# Mutating a minibinder against a GNAT-family acetyltransferase

Target, a GNAT-family acetyltransferase from Rhodobacterales (possibly a single domain): MLDHHRRQIAFRVIHDTDRAFLRQVYAATREWEFTLTVWPEDEKRDFLQRQFEAQDLHYARAFPGAVRRIITLDGTDIGRLYIDRRDEVLHIIELSLLPAWQRRGIGTDILRSLLNEAHGGKVPVRLKVERTSPALRLYQRHGFRQTGSEGHHLSLEWRPDTRPREL

Starting minibinder, 87 residues: MKYYEELFDEIEELIDNAPGAKPEVIQELFAILRKRGREALKKIIELAKKEGDEEAKEELELQAGALLRLLIMLDTVVRYAKGGKNQ

Backbone model:
């Protein structure tokens, strides 16, 4: 549980009834991608649903041991966090907030908490981010470095080192 | 998946190399690749919807999403080259 301006950020277990919310988070965070292309609304909605389903299957196959949580703020569901903690690395699979909760420092607070955990555990943090993602600057500001690219994805890594850092 | 791998590579290379090319050349190449990309996207979406094998369907859907995002990047580069504006 994290404090954020006297409000509590928490992470709750995902139930079967949460799937509609997870789909909403996916769709809402990608809505901006359709402002450059004209799509009939029903076709856009169907495509986003299939994209979520495909991503969900991909994550389950690629990260079968991942911890998957809904992010809450004072009990309100605001996003999702998927992470895979391995002996030698912490993978951030997914960190996303509904648009209404973005740009409020919440994502920053969650990221800092994960980096503090990784620093204490002496493991790097790794993630993939789309080249078009607004979160790219957030990761770069926190010391993530690009280690590769594949298509429209960039691979980023943060390494724990011994320099003094305000976390 | 490999149905449109070469098209993906062409779009990615053009996006990556755009800073070093003349604006007129970039605009012409982008228009060609954008048209081909939209046609390919429509076809990949149709194939994914008809696909009966779950793993093959997943791959086609992921490729459709990847292509859409590359086309967004291409549109952004084209808009920047035309007006010098970013949204």
């Amino acid at each position: 549980m994290l404090d954020h301006h006297r409000r509590q950020i928490a992470f709750r277990v995902i139930h079967d009834t949460d799937r509609a919310f997870l789909r909403q988070v996916y769709a809402a965070t990608r809505e901006w991608e359709f402002t450059l292309t004209v799509w009939p609304e029903d076709e856009k909605r169907d495509f986003l649903q299939r994209q979520f389903e495909a991503q969900d299957l991909h994550y389950a196959r690629a990260f079968p041991g991942a911890v998957r949580r809904i992010i809450t703020l004072d009990g309100t569901d605001i996003g999702r966090l998927y992470i895979d903690r391995r002996d030698e690395v912490l993978h951030i699979i997914e960190l996303s907030l509904l648009p209404a909760w973005q740009r409020r420092g919440i994502g920053t607070d969650i990221l800092r908490s994960l980096l503090n955990e990784a620093h204490g555990g002496k493991v790097p943090v790794r993630l993939k981010v789309e080249r078009t993602s607004p979160a790219l600057r957030l990761y770069q500001r926190h010391g993530f470095r690009q280690t590769g690219s594949e298509g429209h994805h960039l691979s980023l890594e943060w390494r724990p080192d011994t320099r003094p850092r305000e976390l | 998946m490999k149905y449109y791998e070469e098209l993906f590579d062409e779009i990615e290379e053009l996006i990556d190399n755009a800073p070093g090319a003349k604006p007129e050349v970039i605009q012409e190449l982008f228009a060609i690749l954008r048209k081909r990309g939209r046609e390919a996207l429509k076809k990949i979406i149709e194939l994914a919807k008809k696909e009966g094998d779950e793993e093959a369907k997943e791959e086609l859907e992921l490729q459709a999403g990847a292509l859409l995002r590359l086309l967004i990047m291409l549109d952004t580069v084209v808009r920047y080259a035309k007006g010098g504006k970013n949204q």

The target site includes a helical region with the aromatic residues Trp32, Phe34 and Phe47, near the loop residue Trp39. A helical face runs from Asp46 to Arg61, while Glu130, Arg131, Thr132, Gly151 and His152 form a patch of strand and loops. The binder meets the site mainly through helix 3, with further contacts from helices 1 and 2.

All structures and binding outcomes here are computed, not measured. Each variant is made from, and compared with, the best design so far, called the incumbent. Mutations are always in the binder.

## Glu61Leu

Would you expect Glu61Leu to destabilise the complex?

Prediction: Yes, it is likely destabilised severely. On binder helix 3, Glu61 forms a salt bridge with target Arg50, rests against Ala54 and shares a backbone hydrogen bond with Gln51. Leucine cannot pair with the arginine, which may explain the loss, but the variant yields no reliable bound structure to inspect.

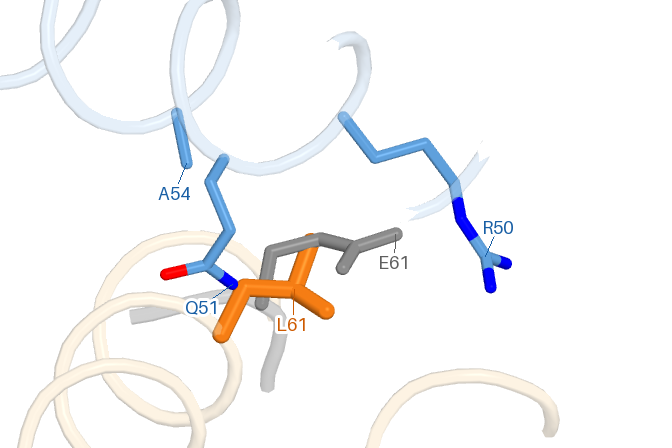
Glu61Leu with target Arg50, Gln51 and Ala54, showing the old side chain in gray, the new in orange and target residues in blue. Only one of the repeated predictions is pictured each time, with dashes for its possible hydrogen bonds; the discussion ignores those that don't recur across predictions.

## Ile26Arg

Should I prioritise Ile26Arg when choosing which binders to make?

Prediction: Yes, predicted binding rises, and this becomes the incumbent. Neither side chain at this helix 2 position makes a consistent target contact, and binder Leu68 loses touch with target Trp39. The contacts do not explain the gain.

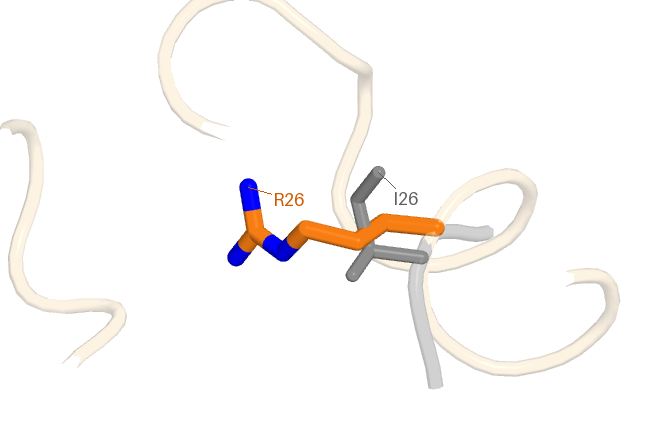
Ile26Arg, with no target residue near enough to draw.

## Gly65Thr

Could you tell me whether Gly65Thr is expected to bind more tightly or more loosely than the incumbent?

Prediction: Much more loosely in the model. Gly65, on helix 3, grazes target Phe47 and Gln51. The threonine variant cannot be placed with confidence, suggesting that this close approach leaves little room for a side chain.

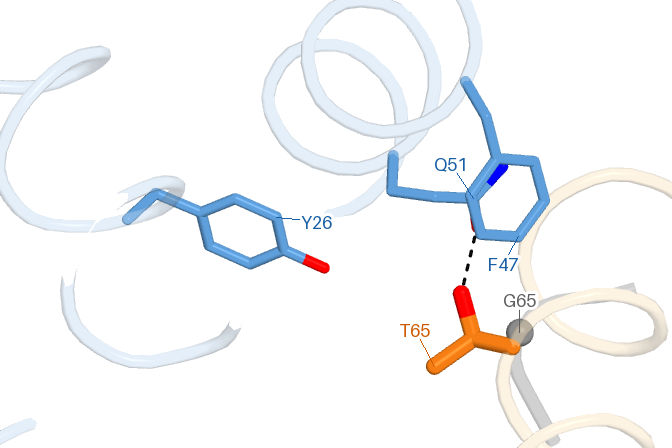
Gly65Thr with target Tyr26, Phe47 and Gln51.

## Glu12Lys, Glu58Val and Glu61Val

Would you expect these three mutations to destabilise the complex?

Prediction: Yes, a large loss of stability is likely. On helix 1, Lys12 gives up contact with target Gly151 and brings a positive charge near Arg131. On helix 3, both valines still touch target Ala54, but the salt bridges to Arg61 and Arg50 disappear. Poorer charge matching is a plausible cause, though no single mutation can be blamed.

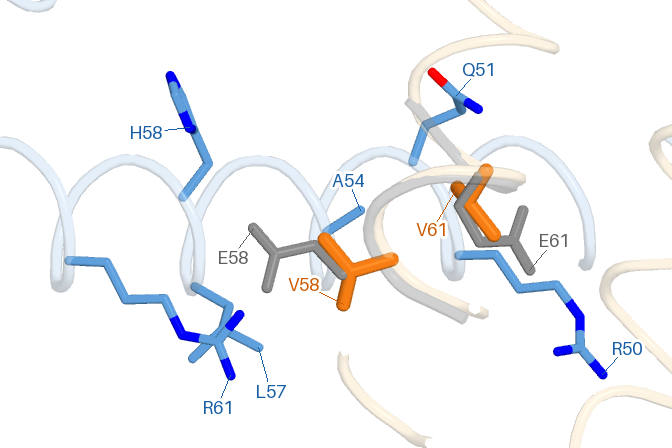
Glu58Val and Glu61Val with target Arg50, Gln51, Ala54, Leu57, His58 and Arg61.

## Arg69Tyr

Should I prioritise Arg69Tyr?

Prediction: No, predicted binding falls steeply. Arg69, on helix 3, forms salt bridges with target Glu33 and Glu130 and a hydrogen bond with His152. Tyrosine lies against target Trp32, Glu130 and His152 and hydrogen-bonds to Thr132, but these contacts apparently cannot replace a positive charge between two acids.

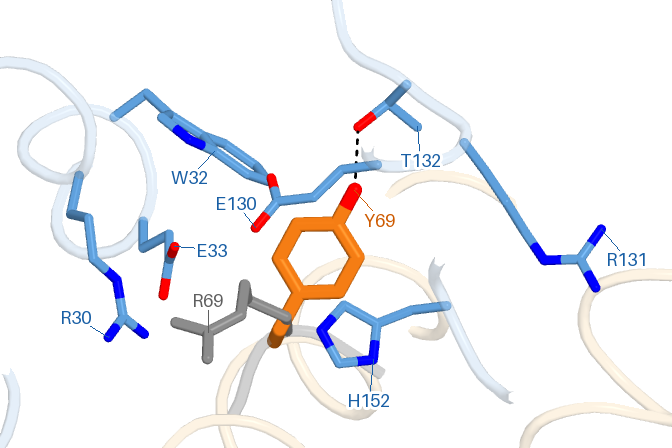
Arg69Tyr with target residues including Trp32, Glu33, Glu130, Thr132 and His152.

## Thr76Ile

Is Thr76Ile expected to bind more tightly or more loosely than the incumbent?

Prediction: More tightly, as modelled, so it is carried forward with Ile26Arg. Thr76, on helix 3, has no consistent target contact, whereas isoleucine brushes target Trp32 and Thr132. A nonpolar side chain may suit the tryptophan better. Binder Arg69 also trades its hydrogen bond with target His152 for one with Tyr26, so the benefit could be partly indirect.

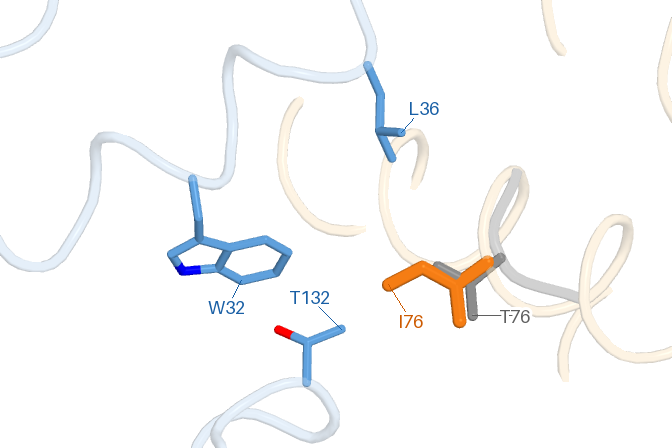
Thr76Ile with target Trp32, Leu36 and Thr132.

## Glu12Asp, Arg38Gln and Arg69Phe

Would you expect this combination to destabilise the complex?

Prediction: Yes, it is likely much less stable. Asp12 gains a salt bridge with target Arg131, while Gln38 on helix 2 loses faint contacts with target Leu36 and Thr37. Phe69 touches target Glu130 and His152 but forms no salt bridges. That echoes Arg69Tyr, although the three effects cannot be separated.

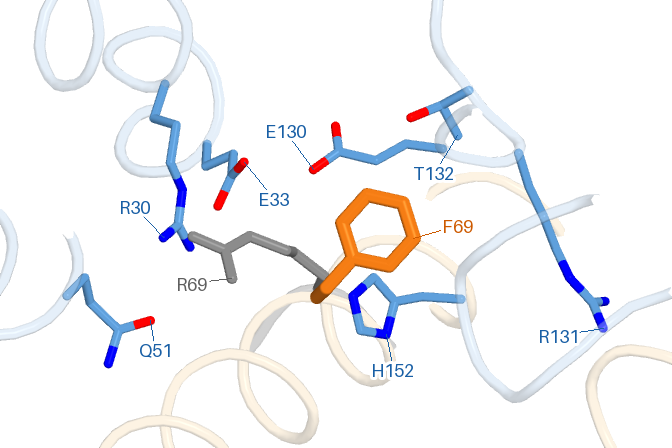
Arg69Phe with target residues including Arg30, Glu33, Glu130 and His152.

## Glu12Tyr, Glu54Arg and Gly65Arg

Should I prioritise a binder with these three mutations?

Prediction: No, computed binding drops sharply, and no dependable bound arrangement emerges. In the incumbent, Glu12 touches target Gly151, Glu54 on helix 3 skims target Leu57, and Gly65 lies by target Phe47 and Gln51. Crowding at position 65 would fit the Gly65Thr result, but the other mutations may contribute.

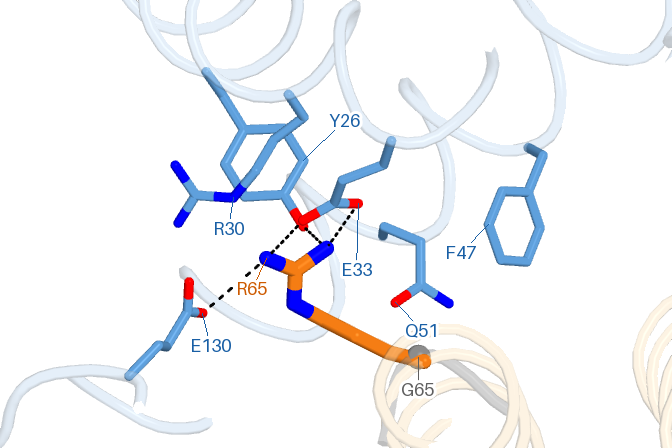
Gly65Arg with target Tyr26, Arg30, Glu33, Phe47, Gln51 and Glu130.

## Lys49Glu, Ala64Trp and Leu70Thr

Could you tell me whether these mutations tighten or loosen predicted binding?

Prediction: They are expected to loosen it greatly, and the binder's placement becomes uncertain. Lys49 on helix 2 pairs with target Asp46; on helix 3, Ala64 meets target Phe47 and Leu70 meets target His152. Reversing a charge, inserting a bulky ring and shrinking a nonpolar contact could each do harm.

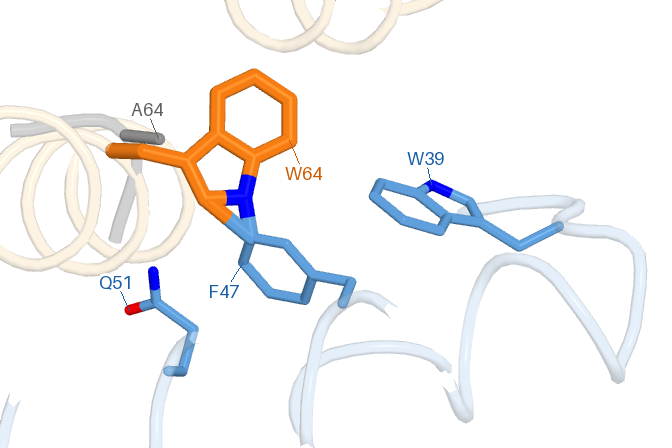
Ala64Trp with target Trp39, Phe47 and Gln51.

## Arg38Gln, Ala64Ile and Ile76Leu

Would you expect this set to destabilise the complex?

Prediction: Yes, likely by a wide margin, with no trustworthy structure to show the new contacts. In the incumbent, Arg38 and Ile76 touch the target only lightly, while Ala64 sits against target Phe47. Both variants that enlarge Ala64 fare badly, hinting at limited space, but neither tests it alone.

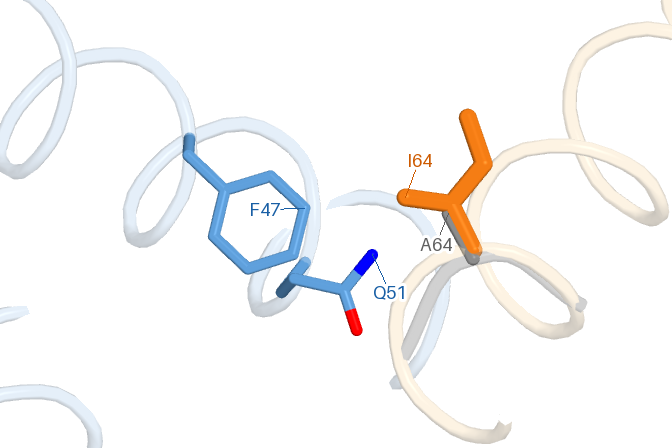
Ala64Ile with target Phe47 and Gln51.

## Arg69Met

Should Arg69Met be a priority to make?

Prediction: No, predicted binding falls. Methionine is long and flexible and settles against target Trp32, Glu33 and His152. It forfeits the salt bridges to target Glu33 and Glu130 and the hydrogen bond to Tyr26, again suggesting that packing alone is insufficient here.

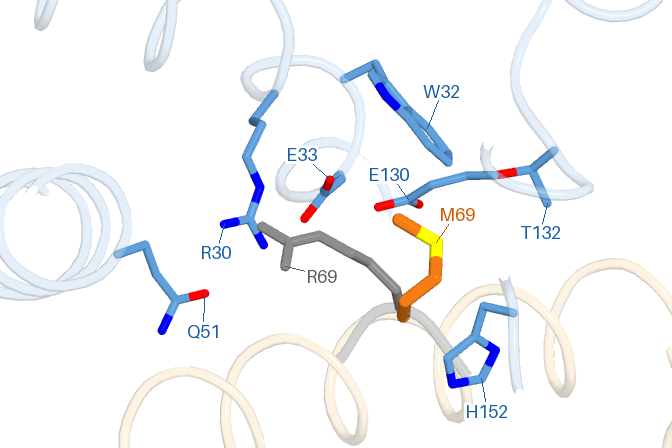
Arg69Met with target residues including Trp32, Glu33, Glu130 and His152.

## Ile45Tyr

Is Ile45Tyr expected to hold the target more tightly or more loosely than the incumbent?

Prediction: More loosely, according to the model. Ile45, on helix 2, rests on target Phe47. Tyrosine keeps that contact, reaches target Trp39, Glu43 and Arg50, and hydrogen-bonds to Asp46. However, binder Leu68 loses target Phe47, and binder Glu46 ends up near the similarly charged target Glu43. These side effects may outweigh the added contacts.

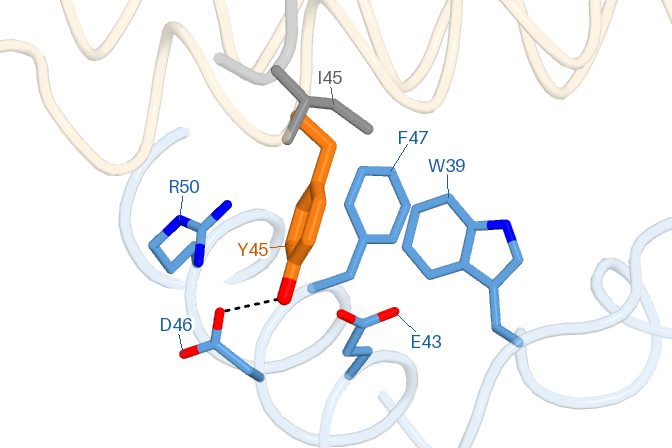
Ile45Tyr with target Trp39, Glu43, Asp46, Phe47 and Arg50.

## Arg38Lys, Arg69Asp and Met73Tyr

Would you expect these mutations together to destabilise the complex?

Prediction: Yes, it is likely destabilised heavily. Asp69 pairs with target Arg30 but sits close to Glu33 and Glu130, which probably repel it. Lys38 only brushes target Thr37, and Tyr73 on helix 3 keeps methionine's contacts with target Arg131 and Thr132 while losing His152. Each mutation's share is unknown.

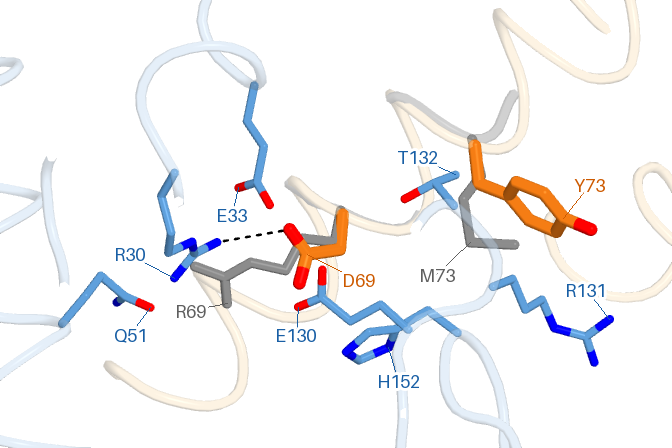
Arg69Asp and Met73Tyr with target residues including Arg30, Glu33, Glu130, Arg131 and His152.

## Leu62Ile

Should I prioritise Leu62Ile?

Prediction: There is no particular reason to; predicted binding is about the same, and the incumbent stays. Leu62, on helix 3, touches target Ala54 and His58. Isoleucine retains only the histidine contact, so a similar nonpolar side chain seems to be tolerated.

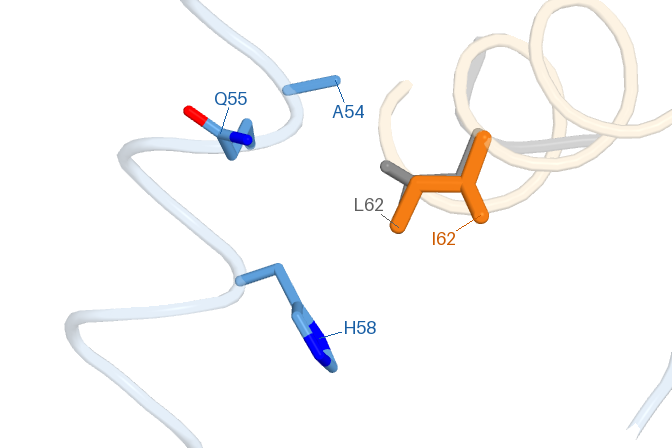
Leu62Ile with target Ala54, Gln55 and His58.

## Glu12Tyr

Could you tell me whether Glu12Tyr alone tightens or loosens modelled binding?

Prediction: It is expected to loosen it. Both side chains touch target Gly151, but binder Arg69 loses its hydrogen bond to target Tyr26 and its packing against Arg30. That shift, or the removal of a negative charge near target Arg131, may account for the decline.

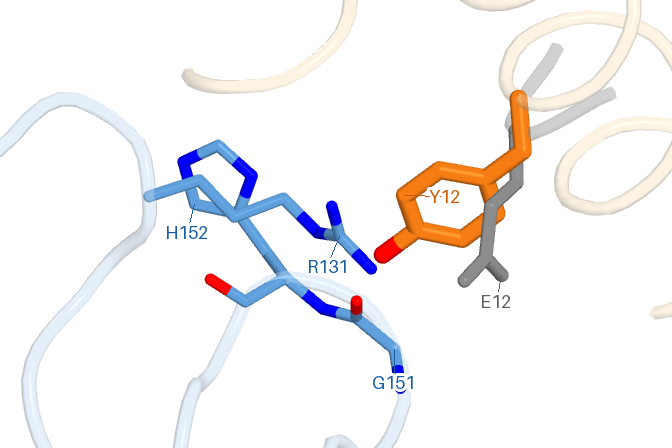
Glu12Tyr with target Arg131, Gly151 and His152.

## Glu12Asp, Arg34Lys and Leu68Val

Would you expect this trio to destabilise the complex?

Prediction: Yes, it is likely destabilised. Asp12 again pairs with target Arg131, and Lys34 on helix 2 loses a faint contact with target Leu36. On helix 3, Val68 keeps target Phe47 but no longer reaches Phe34. Reduced packing against these rings is one possible cause; binder Arg69 also loses its bond to target Tyr26.

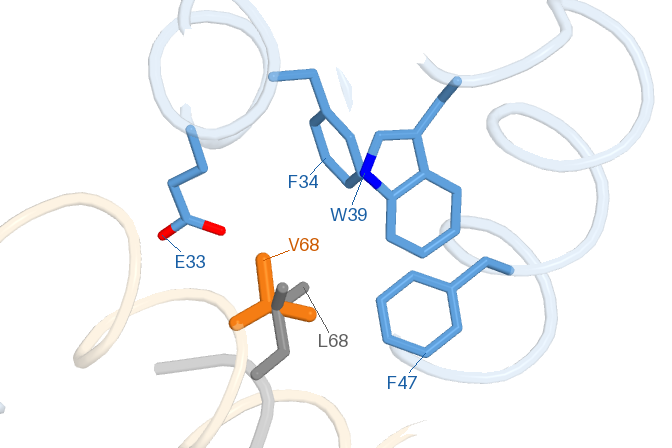
Leu68Val with target Glu33, Phe34, Trp39 and Phe47.

## Glu58Ala, Leu68Phe and Arg69Lys

Should I prioritise this combination?

Prediction: Yes, predicted binding rises, and all three mutations enter the incumbent. Phe68 keeps leucine's contacts with target Phe34 and Phe47 and adds Glu33 and Trp39. Lys69 preserves the salt bridges to target Glu33 and Glu130. Ala58 touches only target Ala54, but binder Glu55 takes over the salt bridge to target Arg61. Fuller aromatic packing with charge pairing intact could explain the gain, though no mutation is isolated.

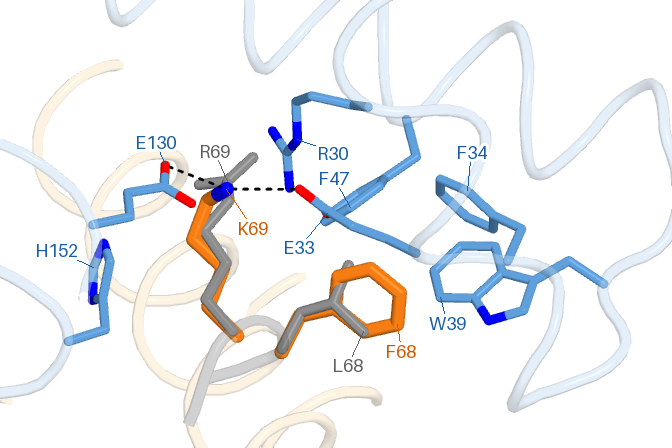
Arg69Lys and Leu68Phe with target Arg30, Glu33, Phe34, Trp39, Phe47, Glu130 and His152.

## Phe8Ile, Pro19Lys and Met73His

Is this variant expected to bind more tightly or more loosely than the incumbent?

Prediction: More loosely in the model. Positions 8 and 19, on helix 1, make no lasting target contact before or after. Met73 lies against target Arg131 and His152, and histidine loses both; binder Lys49 also loses its salt bridge with target Asp46. These losses may matter, as may effects on the binder's own fold.

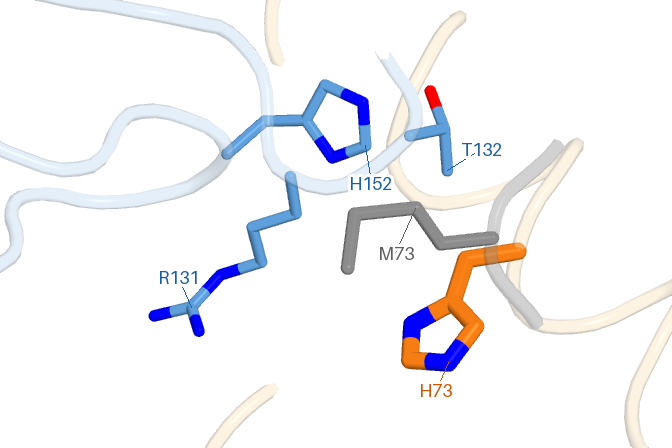
Met73His with target Arg131, Thr132 and His152.

## The final design

The best design carries Ile26Arg, Glu58Ala, Leu68Phe, Arg69Lys and Thr76Ile. It is predicted to bind far better than the starting design, and its interface is modelled with confidence.

Final sequence: MKYYEELFDEIEELIDNAPGAKPEVRQELFAILRKRGREALKKIIELAKKEGDEEAKAELELQAGALFKLLIMLDIVVRYAKGGKNQ

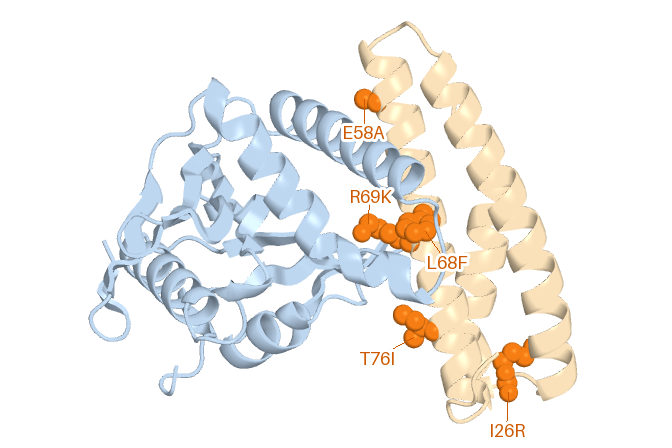
The final complex, with the target in pale blue, the binder in pale orange and side chains that differ from the start as orange spheres.

## What this target wants from a binder

The predictions favour an interface carried by binder helix 3, with a positive side chain at position 69 between target Glu33 and Glu130, and glutamate at 61 facing target Arg50. In the best design, binder Asp16, Lys49 and Glu55 add salt bridges to target Arg131, Asp46 and Arg61, respectively.

They also favour nonpolar packing: isoleucine at binder position 76 by target Trp32 and Leu36, isoleucine over tyrosine at 45, and leucine or isoleucine at 62. Phenylalanine at 68, among the target's aromatic rings, and methionine at 73 look suitable, though both rest on combined mutations. Arginine at 26 helps for reasons the contacts do not reveal.

The predictions argue against neutral or acidic residues at binder position 69, nonpolar replacements for Glu61, and tyrosine at 12. They favour keeping Gly65 and, less certainly, Ala64 small where the binder passes close to target Phe47.